Biochemist: A tyrosine sits among helices and loops at this site on an ArsR/SmtB family metalloregulator, a transcription factor from Alphaproteobacteria.

The target is: MRSLASRHRLMILCSLLGGELSVGELGERLGLTQSNLSRHLATLRDEGLVGTRRARTTIYYRITSERVLPILTELYKLFCAEGGVEQGPS

The starting nanobody is: DVQLVESGGGSVQAGGSLRLSCAASGRTESIKLVAWFRQAPGKEREFVVAILLRNGITSYADSVKGRFTISVDNAKDTVYLQMNSLKPEDTAVYYCAALARLPSSFLHRLYWGLGTQVTVSS

Predicted starting complex, target first:
């Protein structure tokens, strides 16, 4: 997917590289509404790329599939809308 | 900024082994994921392997599974690629890449090394 939605899902995956995050934490970090974020998380869950853990009333998301790694590294320029992208040697 | 220097490339006969190193410097604590890519002449750069540093989750391209192994030495900020049972098709320039979080941001950048040549003769 080369849409804005694909960029949001890649940004979610990047945010999870450091560990688990709740939906609220993801929304704050990425500036996404709860409904928009929930759709992306559902897609990532359905694709088996992320999993959940419940702690009391909070649901945390984490990366659970190694398939995330080639996705992130091959599509890296989609993450860097504001930070810039370092391209490989040609 | 993050800098990456690859080493360990060279020429070997088919069936041989090589071990590549990727030494990282600069903001190495910001690195979340390290990958190896390769590019043969006239071909697009292709994914070889990556490792997520937090928990060791590793992904290999199908063409190298069972022959290549990635490992990390955190004390030296160095990632290794052990390449066994090498084939002529593995001939390429191998690039180390690191996905690192930018300062004061949740954005990430992919940093690249300059590459090291691997040549496998039949």
């Amino acid at each position: 997917m080369r849409s804005l939605a694909s960029r949001h899902r890649l940004m979610i995956l990047c945010s999870l590289l450091g560990g688990e995050l709740s939906v609220g934490e993801l929304g704050e970090r990425l500036g996404l509404t709860q409904s928009n974020l929930s759709r992306h998380l559902a897609t990532l869950r359905d694709e088996g790329l992320v999993g959940t853990r419940r702690a009391r009333t909070t649901i945390y998301y984490r990366i659970t599939s190694e398939r995330v790694l080639p996705i992130l590294t091959e599509l890296y320029k989609l993450f860097c809308a504001e930070g810039g992208v370092e391209q490989g040697p040609s | 900024d993050v800098q990456l220097v690859e080493s360990g490339g060279g020429s070997v006969q088919a069936g041989g082994s090589l071990r590549l190193s990727c030494a990282a410097s600069g903001r190495t604590e910001s690195i979340k994921l390290v990958a190896w890519f390769r590019q043969a002449p006239g071909k697009e750069r292709e994914f070889v392997v990556a490792i997520l540093l937090r928990n060791g989750i590793t992904s290999y391209a199908d063409s190298v599974k069972g022959r290549f192994t990635i490992s990390v030495d955190n004390a030296k900020d160095t990632v290794y690629l052990q390449m066994n049972s090498l084939k002529p098709e593995d001939t390429a320039v191998y690039y180390c890449a690191a996905l690192a979080r930018l300062p004061s941001s949740f954005l990430h950048r992919l940093y690249w090394g300059l590459g090291t040549q691997v040549t496998v003769s039949s």

How do they meet?

Structural biologist: Binder CDR3 touches that tyrosine, target Tyr76, while CDR1, CDR2 and framework side chains cover target Leu17, Leu69, Pro70 and Thr73. Numbering is sequential along each chain, with no antibody scheme. All structures and binding changes here are computed, not measured.

Biochemist: Binder Ile57, Phe106 and His108 touch target Glu66, Arg29 and Cys14, respectively. What does I57L/F106Y/H108N do?

Structural biologist: It gives a predicted loss, so the starting design remains the parent. The complex cannot be modelled reliably, leaving no contacts to explain why.

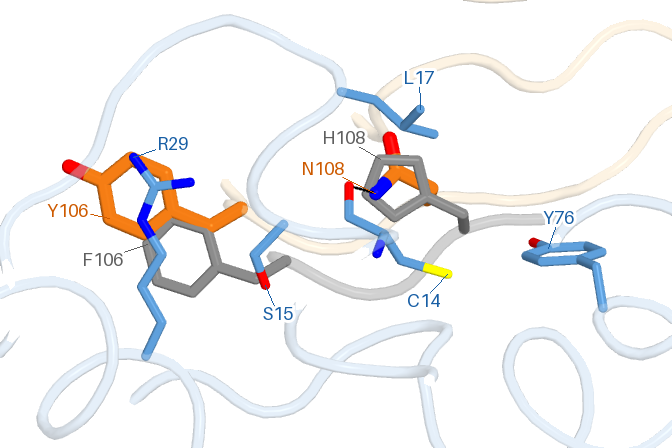
H108N and F106Y near target Cys14 and Arg29, with old side chains gray, new ones orange and target residues blue. In every panel, a dashed line is a polar contact in that particular model; the description keeps to bonds found in a majority of the models.

Biochemist: And I57L/R109K? Ile57 meets target Glu66, while Arg109 in CDR3 grazes target Gly83 and Gly84.

Structural biologist: This mutant is predicted to bind more tightly and becomes the parent. Leu57 still meets Glu66, and Lys109 contacts target Val85 and hydrogen-bonds through its backbone to Tyr76. That may outweigh binder Ser59 losing its bond to the Glu66 backbone, though neither mutation is isolated.

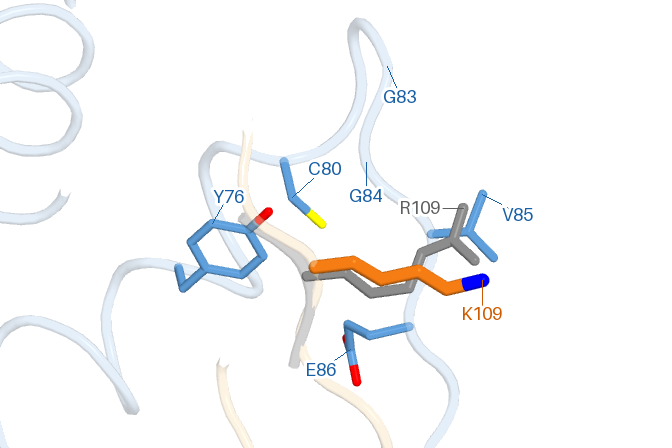
R109K with target Tyr76, Gly83, Gly84 and Val85.

Biochemist: Thr58 in CDR2 skims target Glu66 and Leu69, and Phe106 in CDR3 rests against target Arg29. What about T58N/F106I?

Structural biologist: It is predicted to be neutral, and the parent stays. Asn58 remains peripheral, while Ile106 keeps Arg29 and adds target Met11, suggesting that this contact needs no aromatic ring.

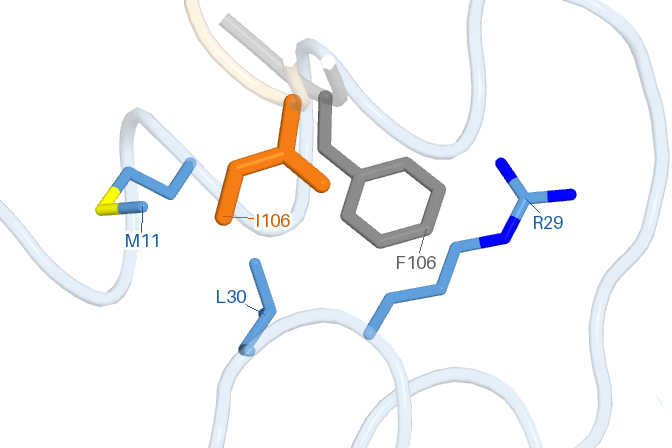
F106I beside target Met11, Arg29 and Leu30.

Biochemist: How does R54Y/L110M fare? Arg54 in CDR2 lies over target Gly18 and Gly19, and Leu110 in CDR3 against target Tyr76.

Structural biologist: It is a better predicted binder, and both mutations carry forward. Tyr54 adds target Leu17, Met110 adds target Thr73, and binder Ser59 regains its hydrogen bond. A flat ring may suit the exposed glycine backbone, and flexible methionine the helix surface, but their contributions cannot be separated.

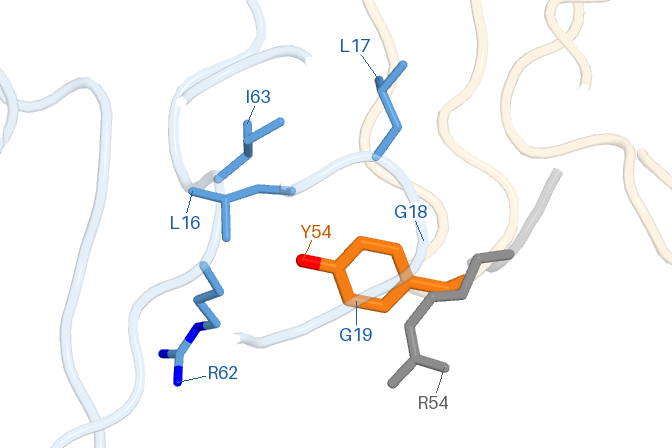
R54Y at target Leu17, Gly18 and Gly19.

Biochemist: Y54N/L99V/M110F changes both again, along with CDR3's Leu99, which touches target Leu17 and Tyr76. What happens?

Structural biologist: Predicted binding weakens. Asn54 hydrogen-bonds to the Leu17 backbone but covers less of the loop, Val99 loses Leu17, and Phe110 retains Thr73 and Tyr76. The two smaller side chains may leave Leu17 underpacked.

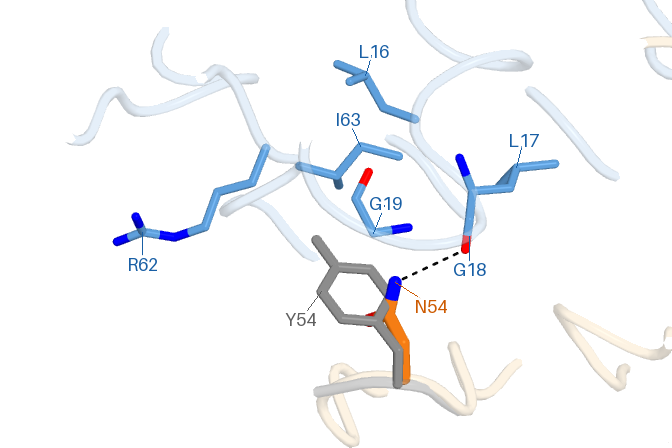
Y54N at target Leu17, Gly18 and Gly19.

Biochemist: Next is L52V/T58I/L107W. Leu52 in CDR2 contacts target Leu17, Ile63 and Leu69. Thr58 is peripheral, and Leu107 in CDR3 only brushes target Cys80 and Glu82.

Structural biologist: That combination is predicted to be deleterious. Trp107 reaches target Met11 and Cys80 through Glu82, and Ile58 stays marginal, but Val52 loses Ile63, while binder Leu99 and His108 leave Leu17. Extra contact at the edge apparently cannot replace central packing.

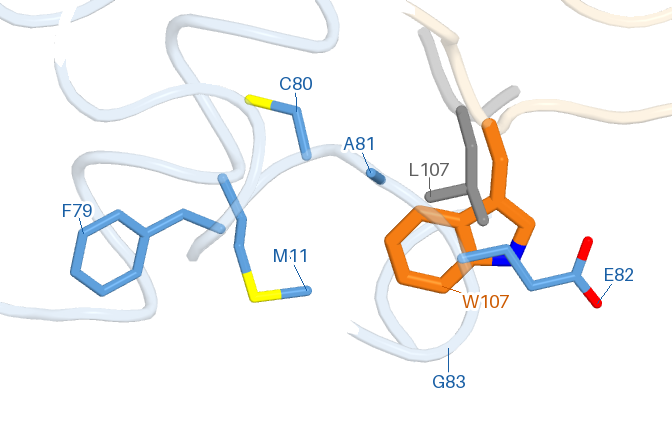
L107W among target Met11, Cys80, Ala81 and Glu82.

Biochemist: In CDR2, Leu57 lies along target Thr64, Ser65 and Glu66, while Ser59 bonds to Glu66 and touches target Leu69. What of L57F/S59T?

Structural biologist: It is a poorer predicted binder. Phe57 adds target Ile63, and Thr59 keeps the hydrogen bond but shifts its packing to target Pro70. Added bulk may disturb the fit, although the contacts give no clear cause.

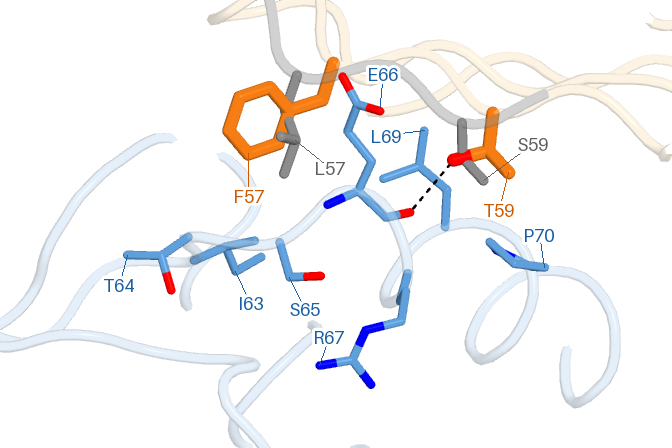
L57F and S59T along target Ile63, Glu66, Leu69 and Pro70.

Biochemist: And Y54E/L107M, replacing the ring over target Leu17 and the glycines, plus the leucine at the edge?

Structural biologist: Predicted binding is about the same, so neither is kept. Glu54 holds the glycines but loses Leu17, while Met107 meets target Ala81, Glu82 and Gly83. The effects could cancel, or both could be small.

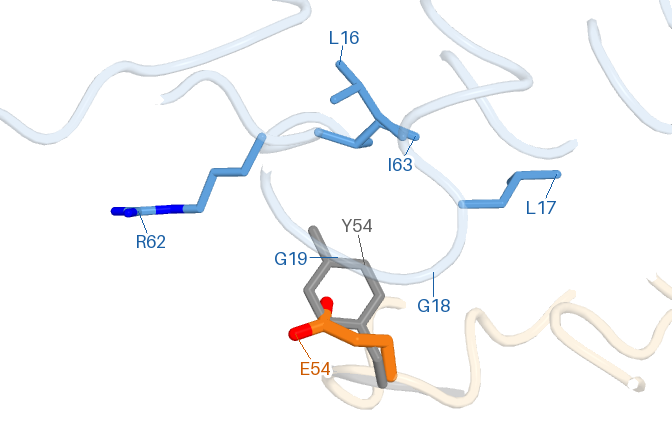
Y54E near target Leu17, Gly18 and Gly19.

Biochemist: Phe106 touches target Arg29, and Met110 touches target Thr73 and Tyr76. How does F106Y/M110E come out?

Structural biologist: As a predicted loss. Tyr106 moves to target Met11, Ser15 and Leu30. Glu110 forms a salt bridge with target Lys77 but loses Thr73. That ion pair may not repay the cost of stripping water from a carboxylate.

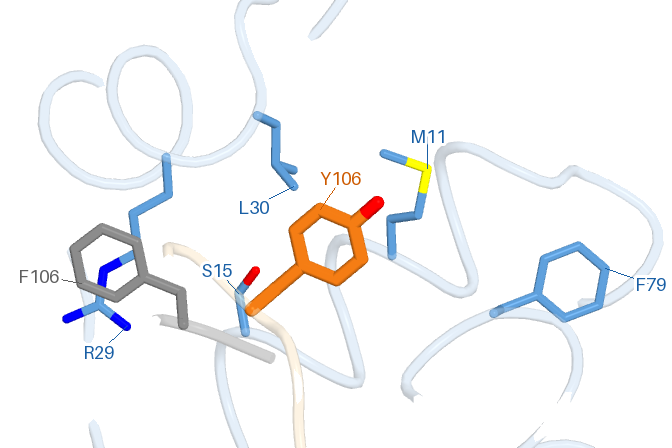
F106Y with target Met11, Ser15, Arg29 and Leu30.

Biochemist: What about I51W/S59D in CDR2? Ile51 scarcely reaches target Leu69, while Ser59 bonds to the target's Glu66 backbone.

Structural biologist: The mutant is predicted to bind more weakly. Trp51 finds no lasting contact, and Asp59 loses the hydrogen bond while placing negative charge beside Glu66. Repulsion is a plausible cause, despite new bonds from binder Tyr54 and Asn55 to the target's Ile63 backbone.

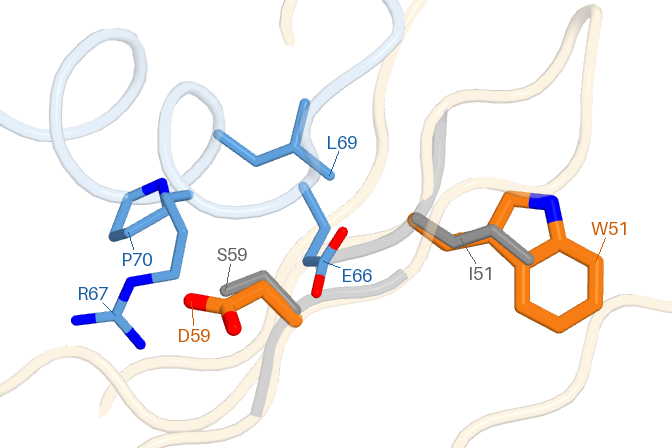
S59D and I51W with target Glu66, Leu69 and Pro70.

Biochemist: Lys32 in CDR1 leans on target Leu17 and Gly18, and Asn55 in CDR2 grazes target Ile63. What does K32I/N55F give?

Structural biologist: A large predicted loss. Ile32 keeps only Leu17, and Phe55 meets target Gly19 and Arg62. Binder Tyr54 and Leu99 lose Leu17, and binder Leu33 loses target Leu69, suggesting that the pair unsettles packing across all three CDRs.

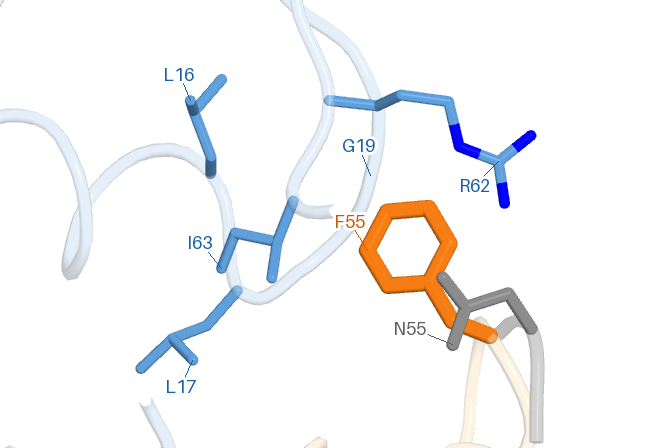
N55F beside target Gly19, Arg62 and Ile63.

Biochemist: Consider S59V/F106Y/L107D. The serine bonds to target Glu66, the phenylalanine meets target Arg29, and the leucine is barely engaged.

Structural biologist: This is predicted to be deleterious. Tyr106 keeps Arg29, and Asp107 has no stable partner. Val59 touches target Glu66, Leu69 and Pro70 but lacks a hydroxyl for the hydrogen bond, which may contribute.

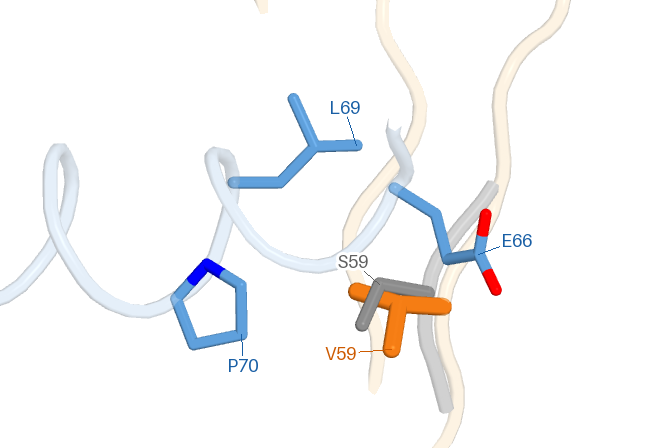
S59V against target Glu66, Leu69 and Pro70.

Biochemist: And Y54F/K109D? Tyr54 covers target Leu17 and the glycines, while Lys109 has no persistent contact in this parent.

Structural biologist: The prediction is neutral, leaving the parent in place. Phe54 retains the glycines and Asp109 just brushes target Tyr76. Neither the hydroxyl nor the positive charge seems essential here.

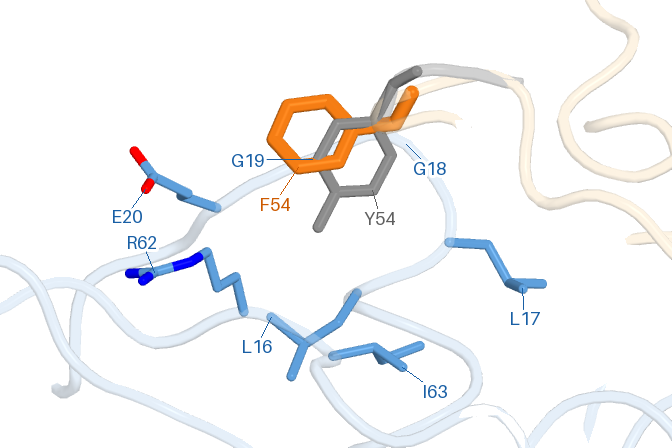
Y54F over target Leu17, Gly18 and Gly19.

Biochemist: Lys32 contacts target Leu17 and Gly18, Leu99 contacts target Leu17 and Tyr76, and CDR3's Leu102 has no regular partner. How about K32F/L99F/L102P?

Structural biologist: It makes a poorer predicted binder. Phe32 keeps both contacts, Phe99 trades Leu17 for target Thr73, and Pro102 stays unengaged. Binder Leu33 and Leu52 both lose target Leu69, which may outweigh new bonds from Tyr54 to the target backbone.

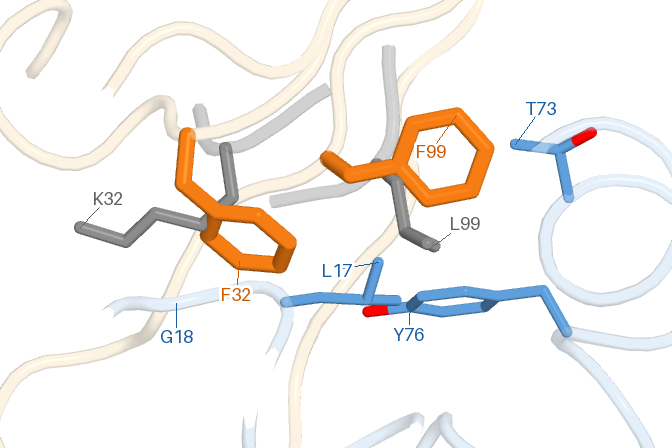
K32F and L99F with target Leu17, Gly18, Thr73 and Tyr76.

Biochemist: His108 touches target Leu17 and Cys80, with backbone-to-backbone bonds to Cys80 and Ala81. Met110 spans target Thr73 and Tyr76. What follows from H108N/M110E?

Structural biologist: Weaker predicted binding. Asn108 loses those bonds and only skims target Cys14 and Leu17, while Glu110 keeps just Tyr76. These polar replacements probably cover this largely nonpolar surface less well.

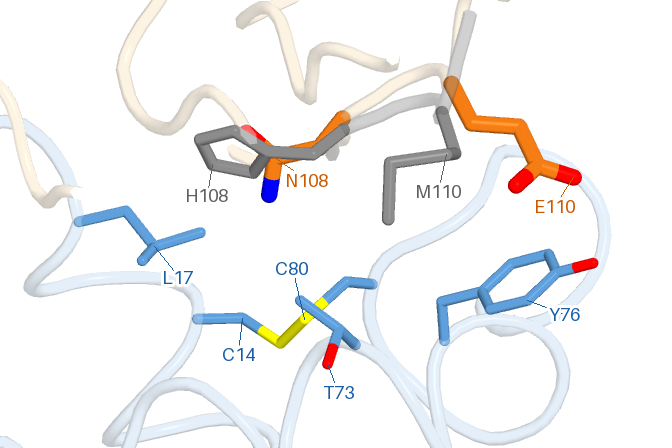
H108N and M110E near target Leu17, Thr73, Tyr76 and Cys80.

Biochemist: Ala35 in CDR1 hardly reaches target Thr73, just as Leu107 hardly reaches target Cys80 and Glu82. What does A35L/L107R do?

Structural biologist: There is no appreciable predicted change, and the parent stands. Leu35 gains Thr73 as binder Leu33 loses it, perhaps an even exchange. Arg107 merely grazes target Gly83.

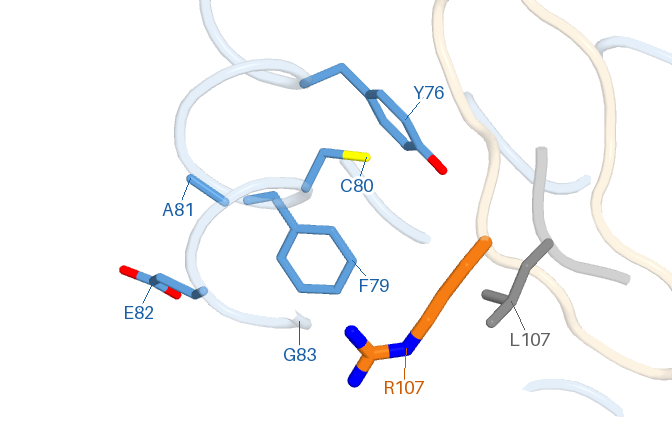
L107R near target Cys80, Glu82 and Gly83.

Biochemist: And L52F/L99I/L102F? Leu52 sits among target Leu17, Ile63 and Leu69, Leu99 bridges Leu17 and Tyr76, and Leu102 is unengaged.

Structural biologist: The predicted loss is large, and no dependable arrangement of the complex emerges. A ring might overcrowd position 52, but without contacts that is conjecture.

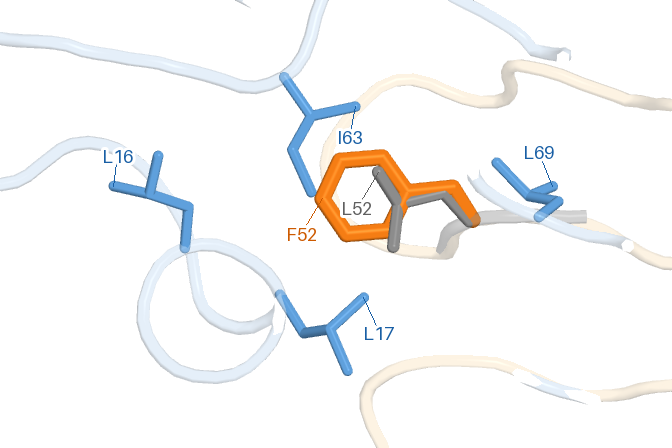
L52F with target Leu17, Ile63 and Leu69.

Biochemist: What about L99I/L107G/K109R? Leu99 again starts on target Leu17 and Tyr76, Leu107 is marginal, and Lys109 lacks a consistent partner.

Structural biologist: It is predicted to be beneficial and becomes the parent. Ile99 lies against target Thr73 and Tyr76, while Gly107 and Arg109 make no sustained contact. Binder Phe37 and the Arg45 backbone engage target Lys77, and Tyr54 bonds to the target's Ile63 backbone. CDR3 may settle differently and let the framework fit more closely, though no single mutation can take the credit.

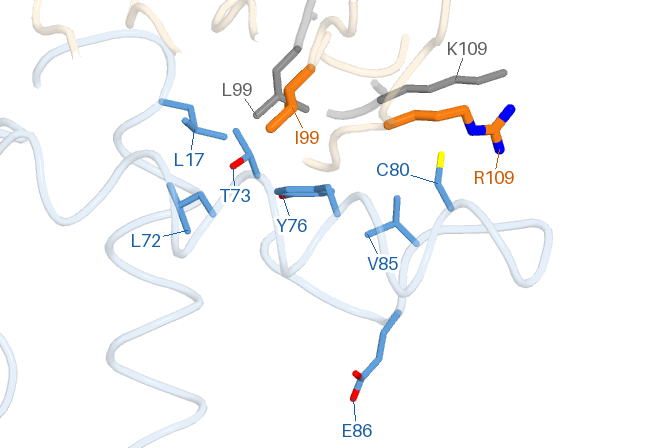
L99I and K109R with target Leu17, Thr73, Tyr76 and Val85.

Biochemist: Which design is best overall?

Structural biologist: That one, a far better predicted binder than the start. It carries R54Y/I57L/L99I/L107G/L110M, with position 109 back to arginine, and its interface is modelled with confidence.

Its sequence is: DVQLVESGGGSVQAGGSLRLSCAASGRTESIKLVAWFRQAPGKEREFVVAILLYNGLTSYADSVKGRFTISVDNAKDTVYLQMNSLKPEDTAVYYCAAIARLPSSFGHRMYWGLGTQVTVSS

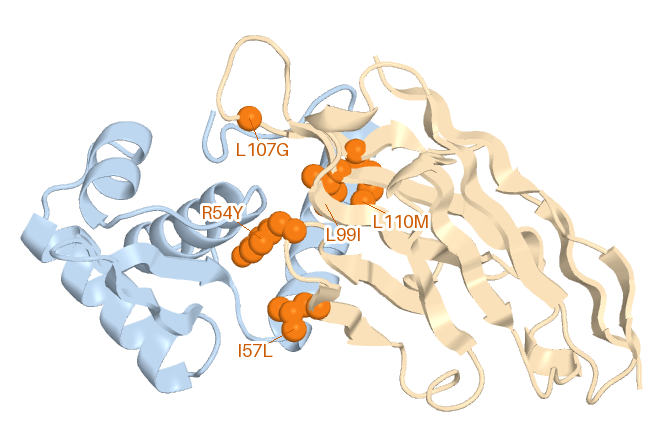
The whole final complex, with the target pale blue, the binder pale orange and side chains that differ from the start as orange spheres.

Biochemist: So what does this target want from a binder?

Structural biologist: The predictions favor nonpolar packing on two neighboring patches, with hydrogen bonds to exposed target backbone. At the first, binder Leu52 fits among target Leu17, Ile63 and Leu69, flanked by Lys32 and Leu57. Binder Tyr54 covers the glycine loop and, with Asn55, bonds to the Ile63 backbone, although mutants with phenylalanine or glutamate at 54 are tolerated. Small, neutral serine is preferred at 59, beside target Glu66.

At the second, target Thr73 and Tyr76 take medium-sized hydrophobic side chains, binder Ile99 and Met110. Binder His108 links Tyr76 to Leu17, and framework aromatics Phe37, Phe47 and Trp112 line the target helix from Pro70 to Lys77. Binder positions 107 and 109 seem to need no direct contact.

Because the mutations come in groups, the warnings are inferences. The predictions argue against resizing Leu52, replacing Lys32 and Asn55 together with hydrophobic residues, putting acids at 59 or 110, swapping His108 for asparagine, and gaining contact at the edge at the expense of central packing.